The binder covers a patch of strands and an adjoining loop on an acyl-CoA thioesterase from a Deltaproteobacteria bacterium. The surface is rich in acidic side chains, with a leucine and a proline among them. The binder is a nanobody, numbered sequentially rather than by an antibody scheme. Every structure and outcome here is computed, with no experimental check.

Target: MSESARKHRYLYRIPLYEIDLGNALYHGNYFHLFEIARDDFWRSIGFPYSRIMEGRMHLTIVESHCRYRKPLYYDEEVQITTSVNKIGSRSIILHQEIIRPEKEELCTEATINMVCVTFEGKPTLLPDDFKRLLKNWIMGQE

Starting nanobody: QVQLQESGGGLVQPGGSLRLSCAASGTDGDLQYAGWYRQAPGKERELVASITSGGRTKYAESVEGRFTISRDNVKNTLYLQMNSLKPEDTAMYYCRDLIYMSWGQGTQVTVSS

Mutations always refer to the nanobody.

## Positions 52 and 56

Q: Is there any predicted binding benefit from Thr52→Asn with Arg56→Lys?

A: Yes, and both carry forward. In CDR2, Thr52 hydrogen-bonds to target Glu77 and Arg56 to the backbone of target Asp75; their replacements lose those bonds. Binder Gly54 also loses its bond to Glu77, but binder Lys58 gains a salt bridge with target Glu102, which may compensate.

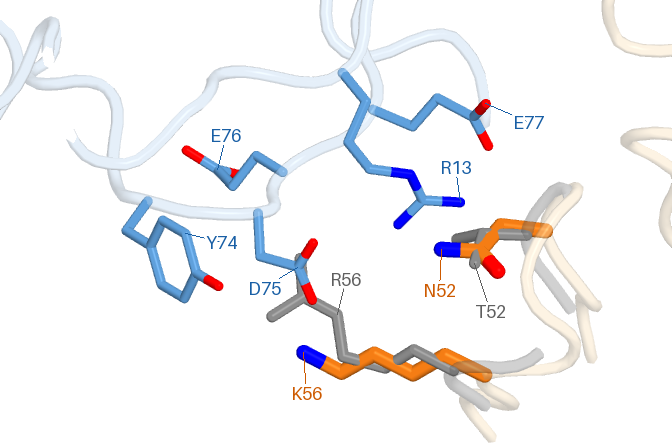
Thr52→Asn and Arg56→Lys near target Arg13, Asp75 and Glu77, with old side chains gray, new ones orange and target residues blue. The close-ups each come from a single predicted structure, whose polar contacts are dashed; some don't hold up in repeat predictions, and the text doesn't count them.

## Leucine at 33

Q: What's the modelled binding outcome of Tyr33→Leu?

A: A reduction. CDR1's Tyr33 rests against target Leu11, Glu77, Pro101 and Glu102, and hydrogen-bonds to Glu102. Leucine, shorter and lacking a hydroxyl, keeps only Leu11. Binder Ser50 loses Glu102 too.

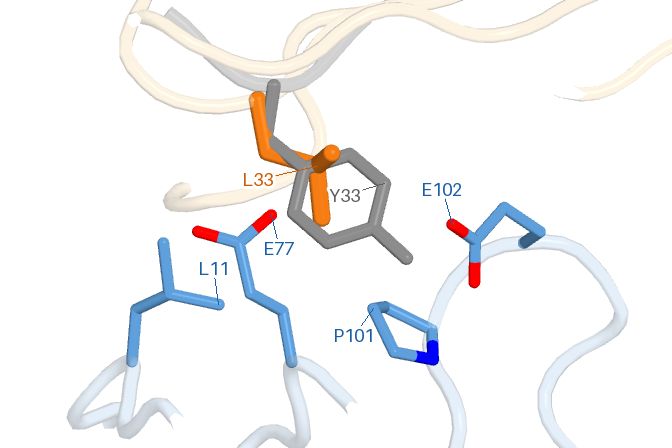
Tyr33→Leu beside target Leu11, Glu77, Pro101 and Glu102.

## Asparagine at 33

Q: Is the Tyr33→Asn variant predicted to bind better, worse or the same as the best design so far?

A: Far worse. No reliable pose emerges. Asparagine can hydrogen-bond, but probably lacks the reach and broad face of tyrosine's ring.

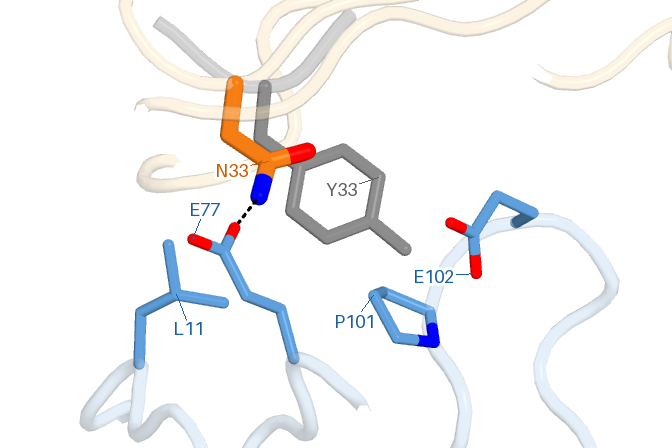
Tyr33→Asn with target Leu11, Glu77, Pro101 and Glu102.

## Positions 33 and 50

Q: Does Tyr33→Ile with Ser50→Tyr bring stronger predicted binding?

A: No, it weakens sharply. Ile33 retains target Leu11 and Glu77 but misses Pro101 and Glu102. In CDR2, Tyr50 lies against Glu102 without serine's hydrogen bond. That carboxylate thus loses two donors, a plausible cost.

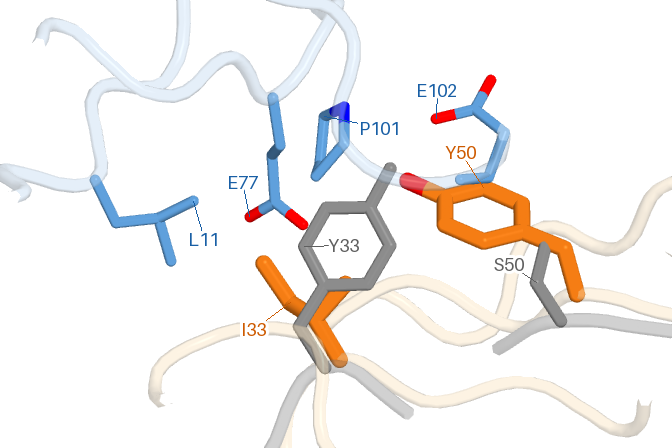
Tyr33→Ile and Ser50→Tyr near target Leu11, Glu77, Pro101 and Glu102.

## Arginine at 32

Q: Any computed binding benefit from Gln32→Arg?

A: Yes, and this becomes the best design so far. Neither side chain at this CDR1 position holds a steady target contact, so contacts don't explain it. Positive charge may suit the acidic surface from a distance.

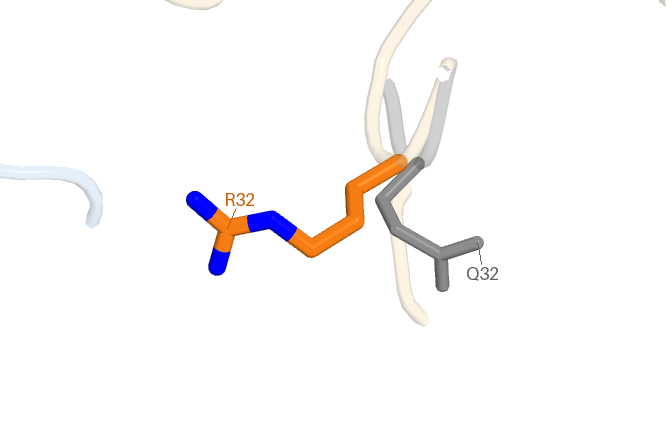
Gln32→Arg, with no target residue close enough to draw.

## Positions 99 and 101

Q: What do Ile99→Val and Met101→Phe do to predicted binding?

A: They improve it, and both stay. These CDR3 residues keep their partners: Val99 meets target Leu11 and bonds through its backbone to Gln79, while Phe101 covers target Arg9, Gln79, Pro101 and Glu104. A rigid ring may fit better than flexible methionine, though neither mutation is tested alone.

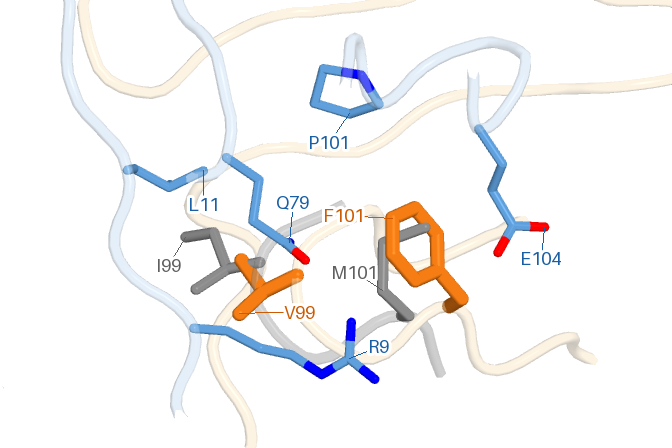
Ile99→Val and Met101→Phe against target Arg9, Leu11, Gln79, Pro101 and Glu104.

## Positions 54 and 57

Q: With Gly54→Asp and Thr57→Leu, is modelled binding better, worse or unchanged?

A: Worse. In CDR2, Gly54 only grazes target Glu77. Aspartate forms a salt bridge with target Arg13 but brings negative charge close to Glu77. Position 57 has no lasting target contact either way.

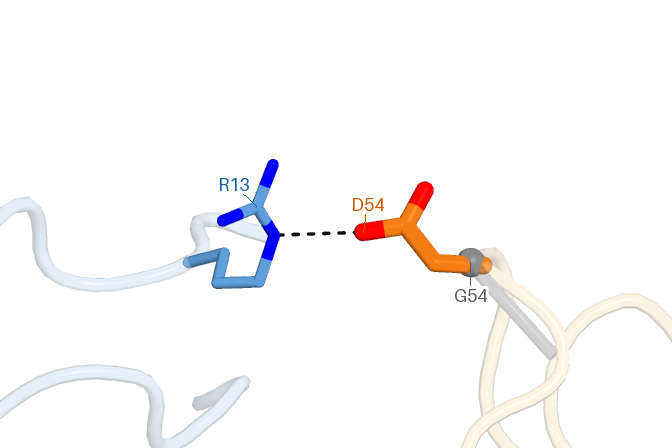
Gly54→Asp beside target Arg13.

## Tyrosine at 32

Q: Does Arg32→Tyr strengthen predicted binding?

A: No, it falls steeply. Both residues merely brush target Leu11, so contacts offer little explanation. Arginine beating both neutral alternatives, glutamine and tyrosine, is consistent with a role for charge.

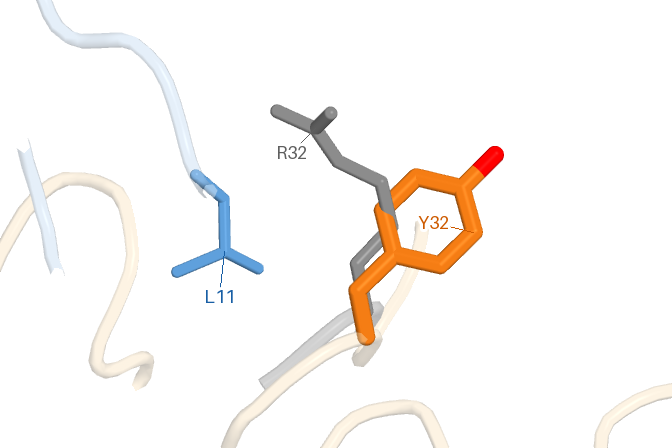
Arg32→Tyr near target Leu11.

## Aspartate at 54

Q: Is any binding benefit expected from Gly54→Asp alone?

A: No benefit, no real harm, and glycine stays. Attraction to target Arg13 and repulsion from Glu77 may cancel. This points to Thr57→Leu as the liability in the earlier pair, for reasons the contacts don't show.

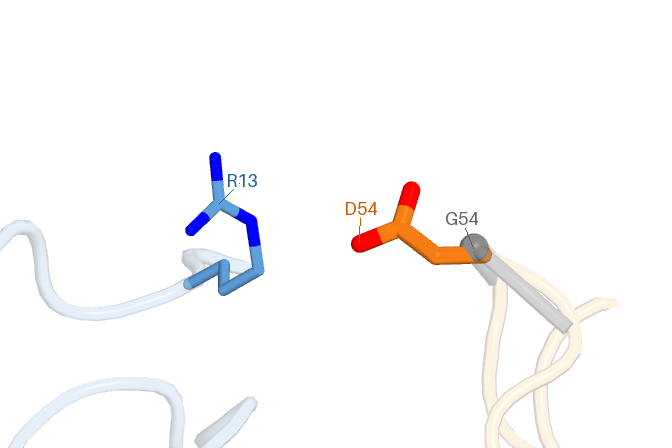
Gly54→Asp on its own, beside target Arg13.

## Positions 96 and 101

Q: What's the computed binding outcome of Arg96→Tyr with Phe101→Tyr?

A: A large reduction. CDR3's Arg96 forms a salt bridge with target Glu104 that neutral tyrosine cannot replace. Tyr101 keeps target Arg9 and hydrogen-bonds to Gln79, but leaves Pro101 and Glu104. Binder Val99 also loses its backbone bond. Either mutation could be responsible.

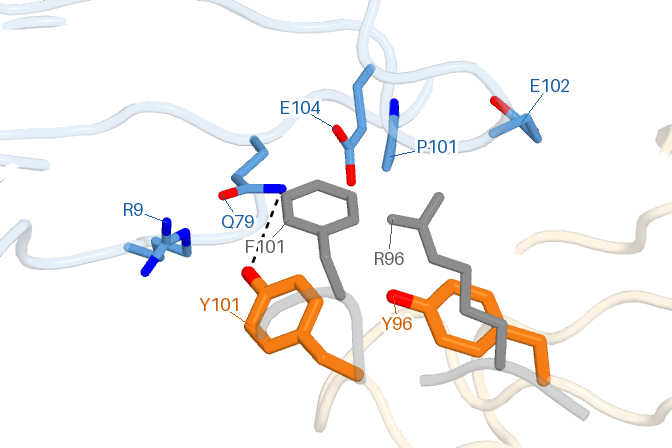
Arg96→Tyr and Phe101→Tyr among target Arg9, Gln79, Pro101, Glu102 and Glu104.

## Positions 56 and 96

Q: How does Lys56→Phe with Arg96→Tyr compare with the best design so far in predicted binding?

A: Far worse, with no trustworthy pose. In the best design so far, Lys56 now pairs with target Asp75, and Arg96 with Glu104. Removing both positive charges probably strips two anchors from this acidic patch.

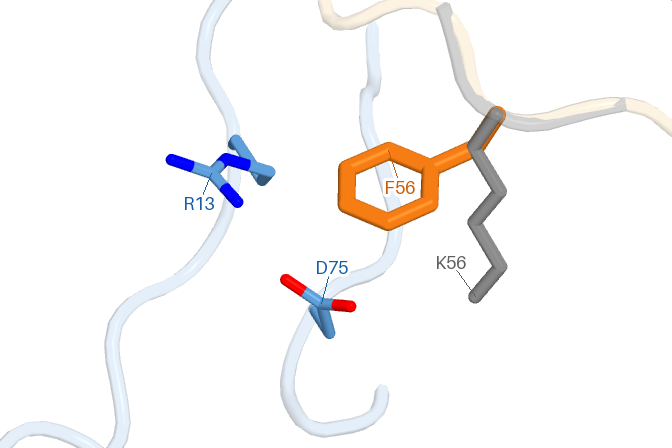
Lys56→Phe near target Arg13 and Asp75, with the variant laid onto the earlier design's pose.

## Positions 58 and 101

Q: Do Lys58→Tyr and Phe101→Ser give stronger modelled binding?

A: No, much weaker. CDR2's Lys58 gives up its salt bridge with target Glu102, and tyrosine scarcely reaches Lys103. Little Ser101 only skims target Arg9 and Glu104. Lost charge pairing and lost packing could both contribute.

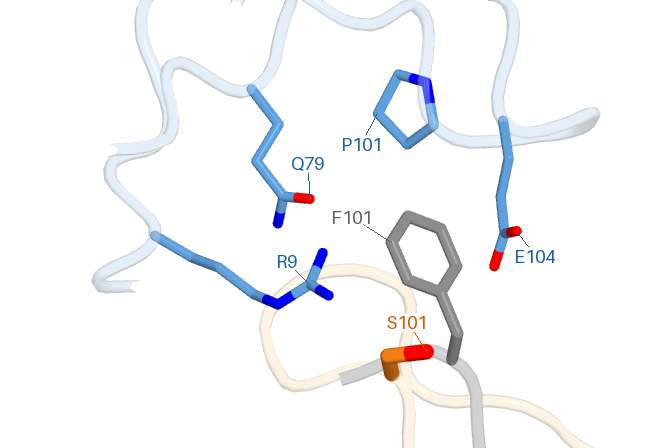
Phe101→Ser with target Arg9, Gln79, Pro101 and Glu104.

## Positions 53 and 98

Q: Any predicted binding benefit from Ser53→Arg with Leu98→His?

A: None. The pair is a major liability, leaving the pose uncertain. CDR2's Ser53 normally grips target Glu77 through both backbone and hydroxyl. CDR3's Leu98 sits on target Pro101 and Glu102, its backbone bonded to Gln79. Arginine may be too bulky, or histidine too polar.

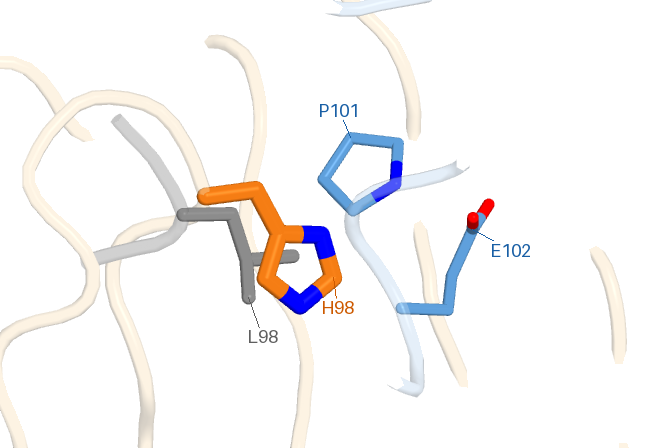
Leu98→His beside target Pro101 and Glu102.

## Asparagine at 101

Q: What's the expected binding outcome of Phe101→Asn?

A: A reduction. Asparagine holds none of the ring's contacts. The binder also loses Arg96's salt bridge with target Glu104 and Val99's bond to target Gln79, suggesting that the ring helps seat CDR3.

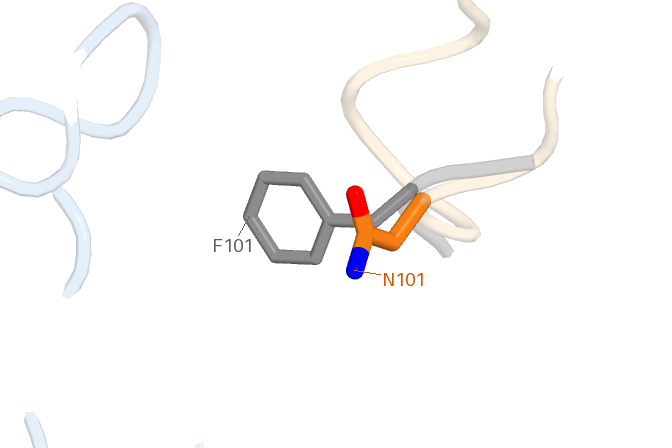
Phe101→Asn with the old binder laid onto the new pose and no target residue close enough to draw.

## Positions 50 and 101

Q: Is predicted binding better, worse or the same with Ser50→Ala and Phe101→Leu?

A: Far worse. Alanine lacks the hydroxyl that bonds to target Glu102. Leucine, though hydrophobic, keeps only target Arg9 among phenylalanine's partners. The two costs can't be separated.

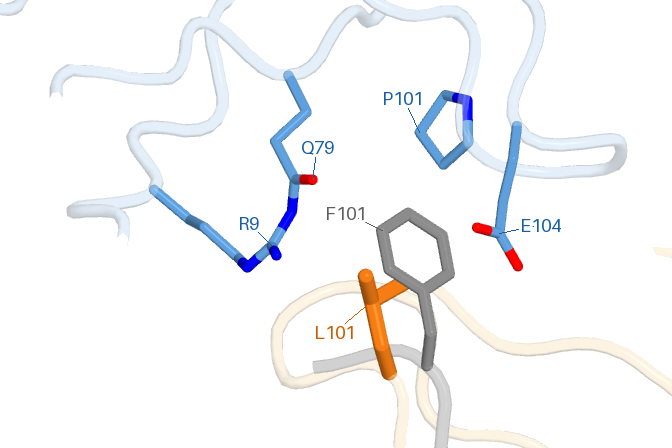
Phe101→Leu with target Arg9, Gln79, Pro101 and Glu104.

## What this target wants

The best design overall carries Gln32→Arg, Thr52→Asn, Arg56→Lys, Ile99→Val and Met101→Phe. It is predicted to bind far better than the start, with moderate confidence in its interface.

Final nanobody: QVQLQESGGGLVQPGGSLRLSCAASGTDGDLRYAGWYRQAPGKERELVASINSGGKTKYAESVEGRFTISRDNVKNTLYLQMNSLKPEDTAMYYCRDLVYFSWGQGTQVTVSS

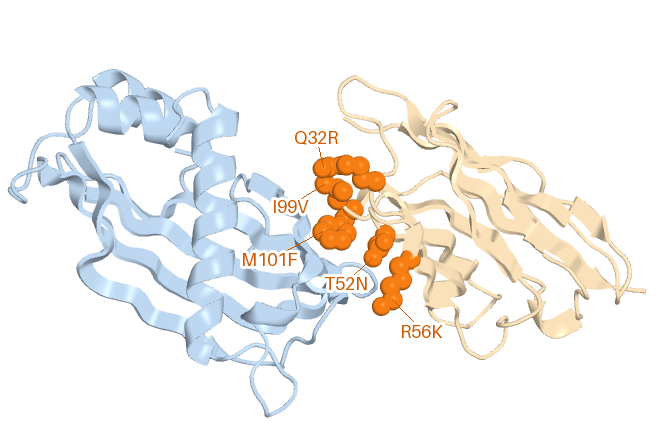
The final complex, with the target pale blue, the binder pale orange and side chains that differ from the start as orange spheres.

The predictions favor two aromatic anchors on the binder: Tyr33, spanning target Leu11 and Pro101 while bonding to Glu102, and Phe101, covering target Arg9, Gln79, Pro101 and Glu104. Hydrophobic Leu98 and Val99 add packing and backbone bonds to target Gln79.

Around these, they favor small hydroxyl donors, Ser50 for target Glu102 and Ser53 for Glu77, and positive charges: Lys56 for Asp75, Lys58 for Glu102 and Arg96 for Glu104. Evidence for these comes from combined mutations, whereas Arg32 helps on its own despite little contact.

They argue against shrinking either anchor, trading those positive charges for aromatics, and probably leucine at 57. A new salt bridge beside a like charge, as with binder Asp54, brings no predicted gain.